# Point mutations in a nanobody against a ubiquitin-like domain-containing protein

Target, a ubiquitin-like domain-containing protein from Eubacteriales (possibly a single domain of it): MILVDVYIPAVDQTYDFRLEESCCPDVITGEICEMAEQKEQMIPGKKEQLLLFDASTGRMLLRDRTLTENGVADGHLLIMV

Starting nanobody (VHH): QVQLVESGGGVVQTGDSLMLSCTVSGHISSVLVMGWFRQTPRKQREFVAAIFRVIGQTIYGNSVKGRFTVSRDNAKNMVYLRMNSLKPEDTAVYFCAVVLELGEDLGLPEDYDYWGQGTQVTVSS

Predicted starting complex, target first:
Amino acid sequence: MILVDVYIPAVDQTYDFRLEESCCPDVITGEICEMAEQKEQMIPGKKEQLLLFDASTGRMLLRDRTLTENGVADGHLLIMV
Amino acid sequence: QVQLVESGGGVVQTGDSLMLSCTVSGHISSVLVMGWFRQTPRKQREFVAAIFRVIGQTIYGNSVKGRFTVSRDNAKNMVYLRMNSLKPEDTAVYFCAVVLELGEDLGLPEDYDYWGQGTQVTVSS
């Protein structure tokens, strides 16, 4: 489990998540969209093609790599675009 | 449209400090990241530092980490680069640049959408 913050510009909100290190970005964006829809009654992005950007490292997460393989660690700030 | 104007460059001595400023104007609300690059003759632009406009997160190039500090003043639409412990190797033209749409890597010049004209910093030994 790693603890990250995720900023979603479309709703201008930041949420805390505890994420499994072995997860890939596509799983995570799906879960974030579902949570944001429930809280904000809006879909953050337009489709399942939302991406995660790690603001702590300055790099977009690669879809075919896990969070750990992308270099995501505790306390990182991610941006879903 | 976004316009960028750097200032604050000059000639200083090894060990000195210097602060660069960049004024950002135009469609500022579209700007996600404000960054600094530098270039010496015959070399590609090197990433120096960047700051996210809204959330304030910073990122530094390895050669300047611990010596340089990037900051912003959103009320004045300014981004700054404070350079401490300057070395002759820091001699370069320094460019301000901005990102409107996030690409693959903020360290890559091709991921930046608008650029300033640059300001020269020369560090004498």
């Amino acid at each position: 489990m790693i603890l990250v913050d995720v900023y979603i510009p479309a709703v201008d909100q930041t949420y805390d998540f505890r994420l499994e290190e072995s997860c890939c970005p596509d799983v995570i964006t799906g879960e974030i969209c579902e949570m944001a829809e429930q809280k904000e009654q809006m879909i953050p992005g337009k489709k399942e093609q939302l991406l995660l950007f790690d603001a702590s490292t300055g790099r977009m997460l690669l879809r075919d790599r896990t969070l750990t393989e992308n270099g995501v660690a505790d306390g990182h700030l991610l941006i879903m675009v | 449209q976004v316009q960028l104007v750097e200032s604050g460059g000059g000639v200083v001595q090894t060990g000195d400090s210097l602060m660069l400023s960049c004024t950002v104007s135009g469609h500022i609300s579209s700007v996600l990241v404000m960054g600094w690059f530098r270039q010496t003759p015959r070399k590609q632009r090197e990433f120096v530092a960047a700051i996210f406009r809204v959330i304030g997160q910073t990122i530094y190039g390895n050669s300047v980490k611990g010596r340089f500090t990037v900051s912003r003043d959103n009320a004045k639409n300014m981004v700054y680069l404070r350079m401490n412990s300057l070395k002759p190797e820091d001699t370069a033209v320094y460019f301000c640049a901005v990102v409107l749409e996030l690409g693959e890597d903020l360290g890559l010049p091709e991921d930046y959408d608008y650029w300033g004209q640059g300001t020269q910093v020369t560090v004498s030994s």

The site comprised target strand residues Y7, D12, F53, G58, R59, M60, L77, I79 and V81, together with loop residues P9, A55, S56 and T57. The starting nanobody met it with CDR2 and CDR3. Both chains are numbered sequentially, without an antibody numbering scheme.

All structures and effects on binding were computed, so they are presumably reasonable estimates but not measurements. Each mutant was made from, and compared with, the best design up to that point, termed the reference.

## 1. L106F

Owing to L106F, the complex was predicted to weaken greatly. Binder L106, in CDR3, had rested against target F53 and G58 and formed a backbone-to-backbone hydrogen bond with G58. The mutant could not be placed reliably on the target. A rigid aromatic ring may not fit where the backbones approach so closely.

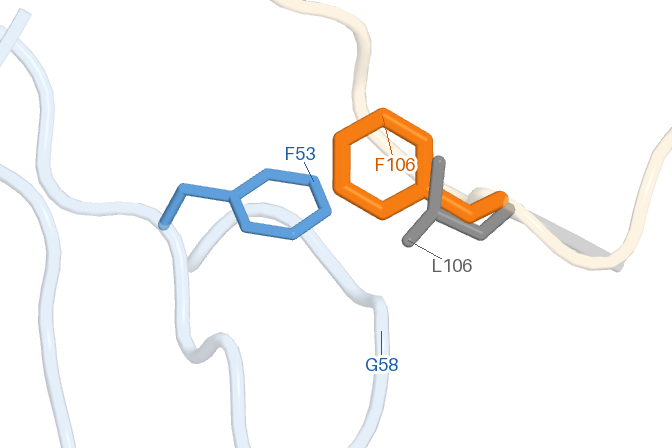
L106F laid onto the earlier pose near target F53 and G58, with the old side chain gray, the new one orange and target residues blue. These views use one predicted model apiece and draw its polar contacts as dashes; only those that persist from model to model count as bonds in the text.

## 2. E101Q

The E101Q binder was comparable to the reference in predicted affinity. Neither glutamate nor its neutral counterpart at this CDR3 position made a persistent target contact, which suggests that the charge mattered little. The reference was unchanged.

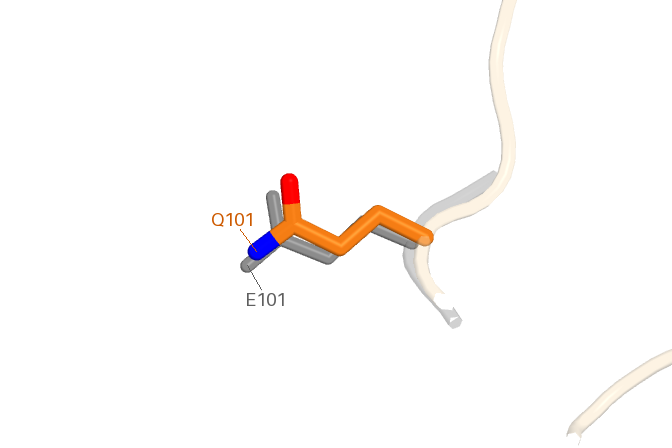
E101Q, with no target residue near enough to be drawn.

## 3. F52H

Next to the reference, the F52H mutant was predicted to bind far worse. Binder F52, in CDR2, had lain against target F53, A55 and I79, whereas histidine gave no dependable binding mode. Its smaller, more polar ring is probably a poor partner for these three nonpolar side chains.

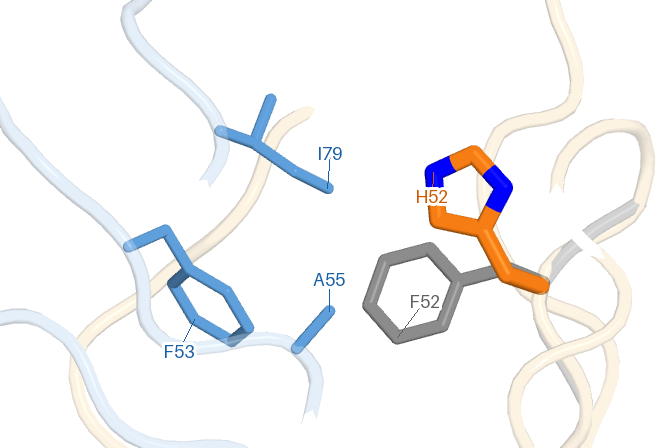
F52H laid onto the earlier pose, with target F53, A55 and I79.

## 4. G107R

The expected effect of G107R on affinity was beneficial. Binder G107, in CDR3, had no lasting contact, but arginine formed a hydrogen bond to the backbone of target T57. It also came close to the like charge of target R59, a cost that the new bond may have outweighed. This mutant became the reference.

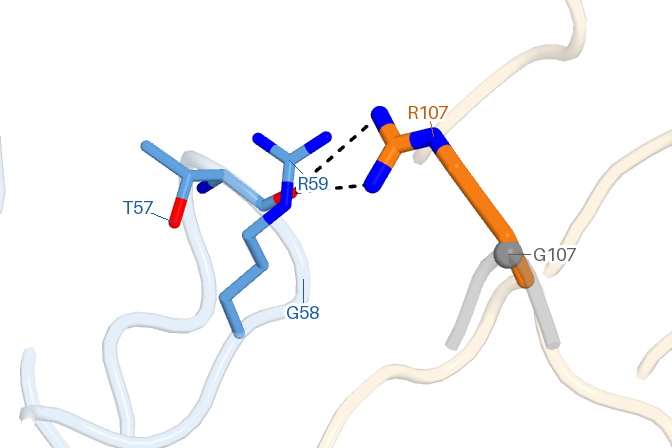
G107R with target T57, G58 and R59.

## 5. L102M

With L102M, the modelled binder held the target far less well. In the reference, CDR3 residue L102 contacted target F53 and I79; with methionine, the position of the nanobody became uncertain. Both side chains are hydrophobic, so the branched shape of leucine may matter here.

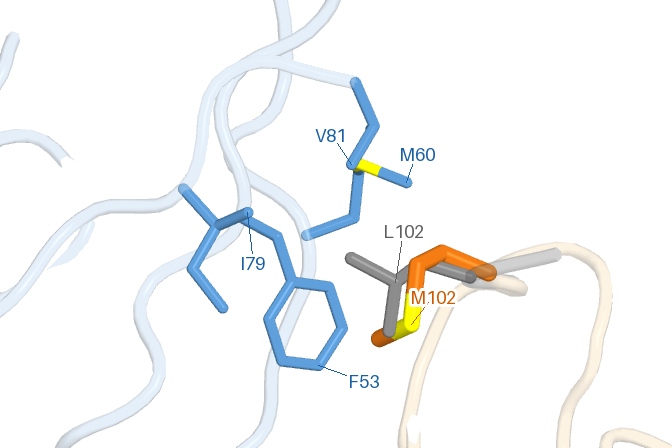
L102M with target F53, M60, I79 and V81.

## 6. L102Y

L102Y was judged likely to cause a large loss in affinity. No convincing complex remained to replace the contacts of binder L102 with target F53 and I79. The bulky ring and polar hydroxyl of tyrosine may both be hard to accommodate on this patch.

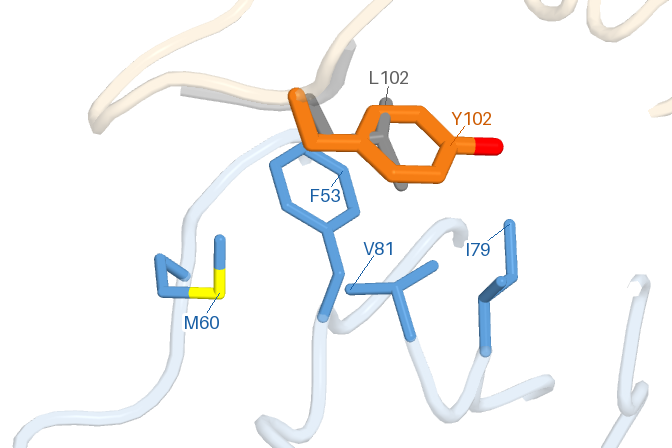
L102Y laid onto the earlier pose, with target F53, M60, I79 and V81.

## 7. L102E

As a result of L102E, the predicted complex weakened. The nanobody adopted a different pose, in which its E102 lay near the like charge of target E34 instead of against F53 and I79. Burying a carboxylate on a nonpolar surface is costly, which could explain the move. The loss was smaller than with methionine or tyrosine, but the altered pose gave no evidence that the original site tolerated a charge.

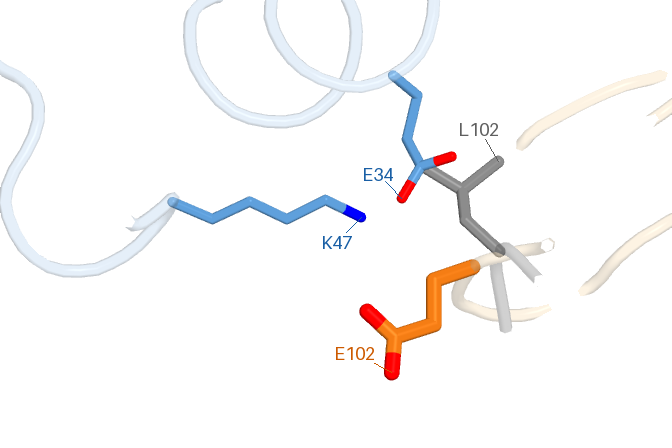
L102E with target E34 and K47, the earlier binder laid onto the new pose.

## 8. I55L

The binder carrying I55L roughly matched the reference in computed affinity. At this CDR2 position, leucine touched target Y7, L77 and I79, just as isoleucine had. The surface apparently accepted either isomer, and I55 was retained.

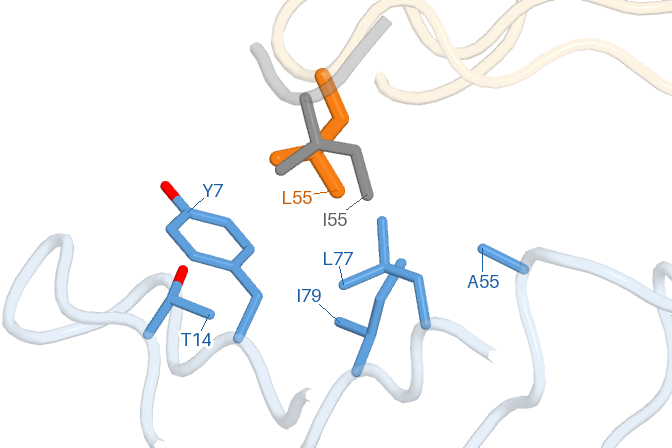
I55L with target Y7, T14, A55, L77 and I79.

## 9. R107P

Relative to the reference, the R107P mutant was expected to bind much worse. Binder R107 had hydrogen-bonded to the target T57 backbone while lying near R59, and proline left no well-defined complex. Because glycine had supported a complex without that bond, its loss was probably only part of the cause. Proline may also have distorted the loop beside binder L106.

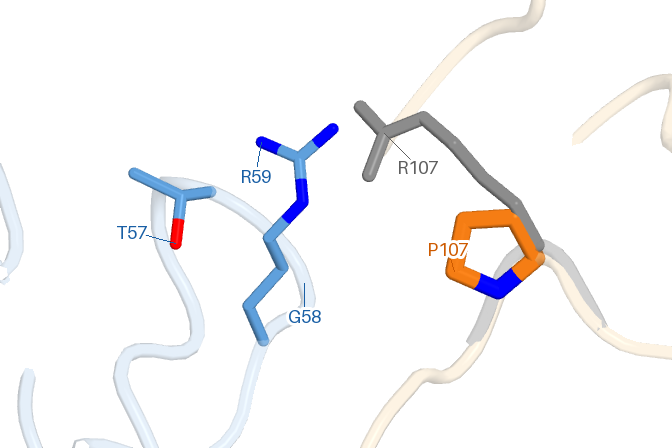
R107P laid onto the earlier pose, with target T57, G58 and R59.

## 10. G103V

The predicted effect of G103V on affinity was strongly detrimental. Binder G103, in CDR3, had only grazed target F53 and M60, yet the valine mutant had no reliable placement. Such slight contacts did not explain the result, although a β-branched residue might disfavor the local loop conformation.

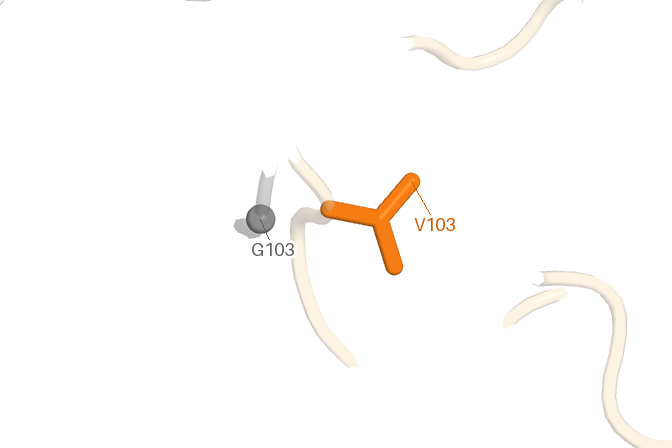
G103V, with no target residue within drawing range.

## 11. D105W

With D105W, the binder was computed to grip the target far more weakly. In the reference, CDR3 residue D105 lay against target R59 and formed a salt bridge with it. Tryptophan removed the complementary charge and added considerable bulk, and no trustworthy pose emerged.

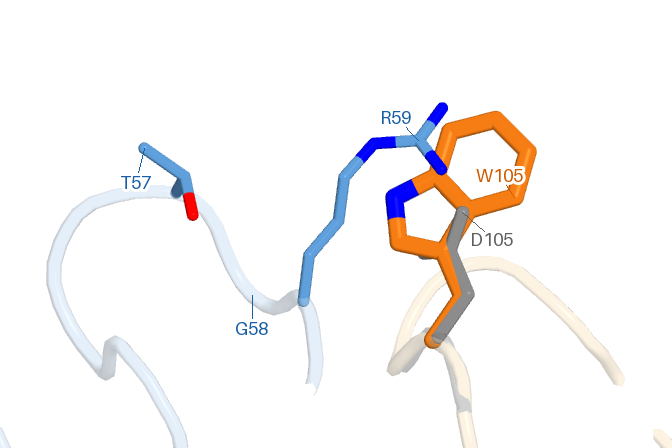
D105W with target T57, G58 and R59.

## 12. D105F

For D105F, the assessment was a probable large drop in affinity. Phenylalanine could not reproduce the salt bridge between binder D105 and target R59, and the binding mode was again unresolved. Aromatic rings can stack on arginine, but the predictions favored the small acid over both rings tested. Lost charge and added size could not be separated.

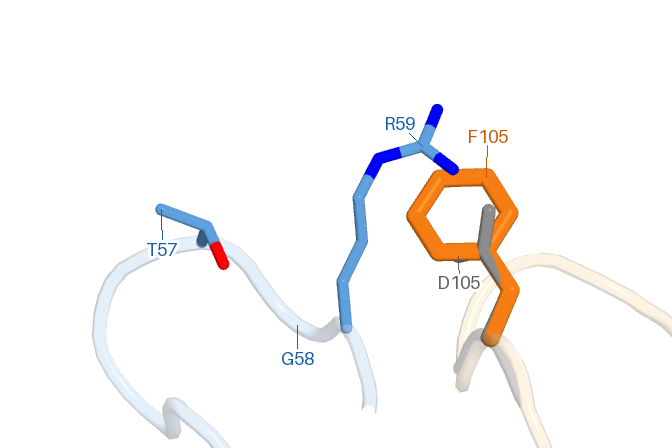
D105F with target T57, G58 and R59.

## 13. I55V

Owing to I55V, the modelled complex strengthened. Valine kept the contacts of binder I55 with target Y7 and L77 but no longer reached I79. Elsewhere, binder L32 in CDR1 gained a contact with target P9, and binder L102 gained one with target V81. Being smaller than isoleucine and leucine, valine may have let the nanobody settle slightly differently. The mutant, which also carried G107R, became the reference.

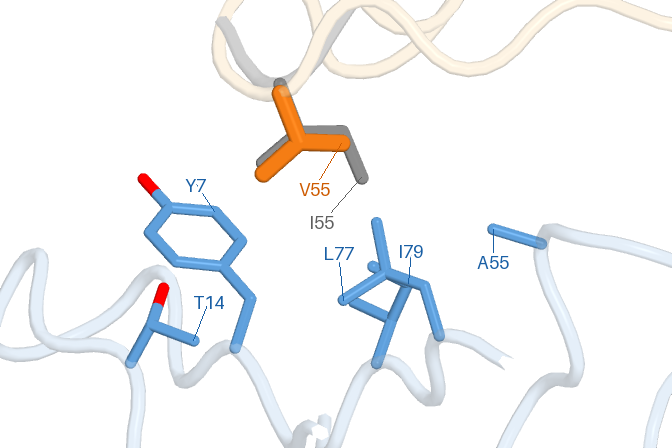
I55V with target Y7, T14, A55, L77 and I79.

## 14. L102V

The L102V binder was a far weaker candidate than the reference in predicted affinity. Binder L102 had contacted target F53, I79 and V81, whereas valine reached only F53 and V81. The contact between binder L32 and target P9 also disappeared. Together with the other substitutions at this position, this suggested a need for the length, branching and nonpolar character of leucine in combination.

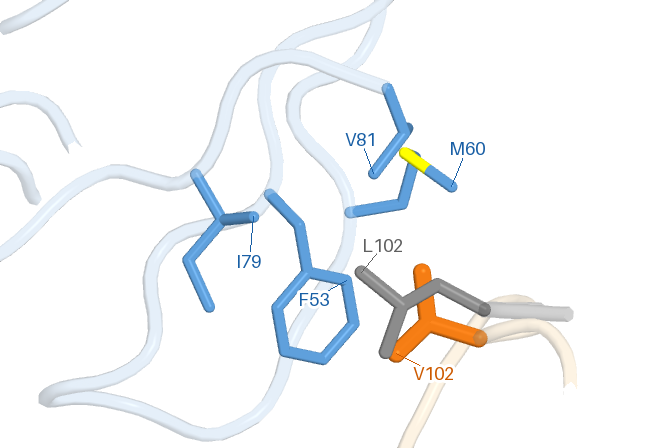
L102V with target F53, M60, I79 and V81.

## 15. F52L

Compared with the reference, the F52L mutant was predicted to bind worse. Leucine preserved the contacts of binder F52 with target A55 and I79 but lost the one with F53. Given the earlier histidine result, the position seemed to prefer a ring that was both large and nonpolar.

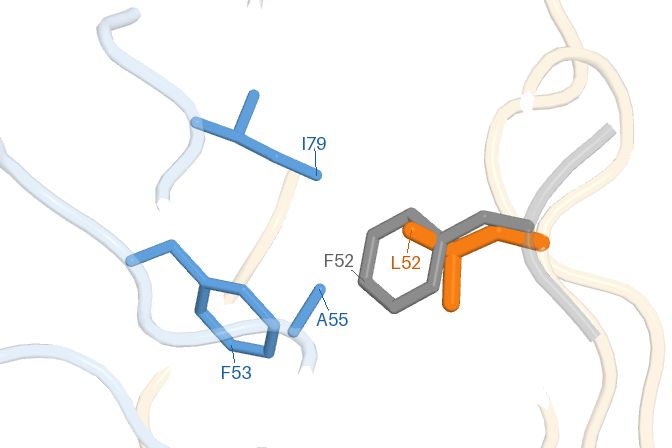
F52L with target F53, A55 and I79.

## 16. G103R

The computed effect of G103R on affinity was favorable. Like glycine, arginine made only marginal contact with target F53 and M60, and binder L102 lost its contact with target V81. The contacts therefore did not account for the gain. The contrast with valine might reflect the absence of β-branching in arginine rather than size. This mutant became the reference.

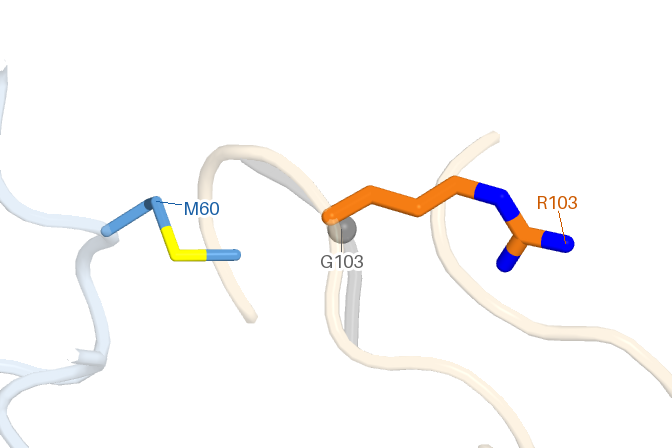
G103R with target M60.

## Resulting design and preferences of the target

The best design overall, I55V/G103R/G107R, had a confidently modelled interface and was predicted to bind far better than the starting nanobody.

Its sequence: QVQLVESGGGVVQTGDSLMLSCTVSGHISSVLVMGWFRQTPRKQREFVAAIFRVVGQTIYGNSVKGRFTVSRDNAKNMVYLRMNSLKPEDTAVYFCAVVLELREDLRLPEDYDYWGQGTQVTVSS

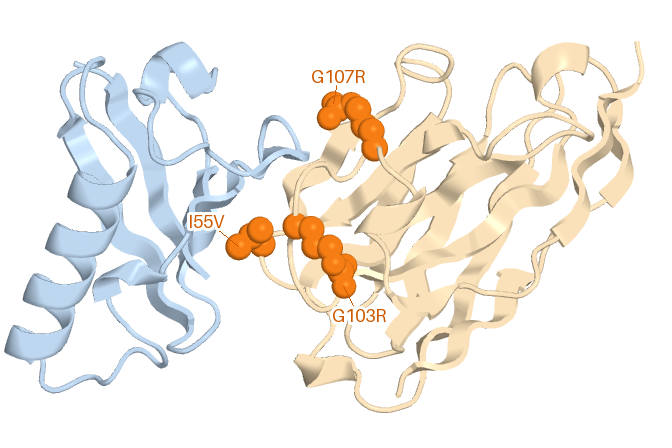
The final complex, with the target pale blue, the binder pale orange and side chains that differ from the start as orange spheres.

The predictions favored closely fitted nonpolar side chains over target F53 and I79. Phenylalanine was preferred at binder position 52, where it also covered target A55, and leucine at position 102. Valine at binder position 55 suited target Y7 and L77 better than its larger relatives. Binder L32 on target P9, V54 on target Y7, and Q57 on target A55 and S56 extended the interface but were not varied.

Along target residues 57 to 60, the favored arrangement relied on polar contacts from CDR3. Binder E104 and L106 paired their backbones with target M60 and G58, respectively, and L106 also touched target F53. A small acid at binder position 105 suited target R59, although the final model showed packing there without the earlier salt bridge. Arginine was favored at binder position 107, where it bonded to the target T57 backbone, and at 103, for reasons that remained unclear.

The predictions argued against histidine or leucine at binder position 52, any tested replacement of L102, valine at 103, aromatic residues at 105, phenylalanine at 106 and proline at 107.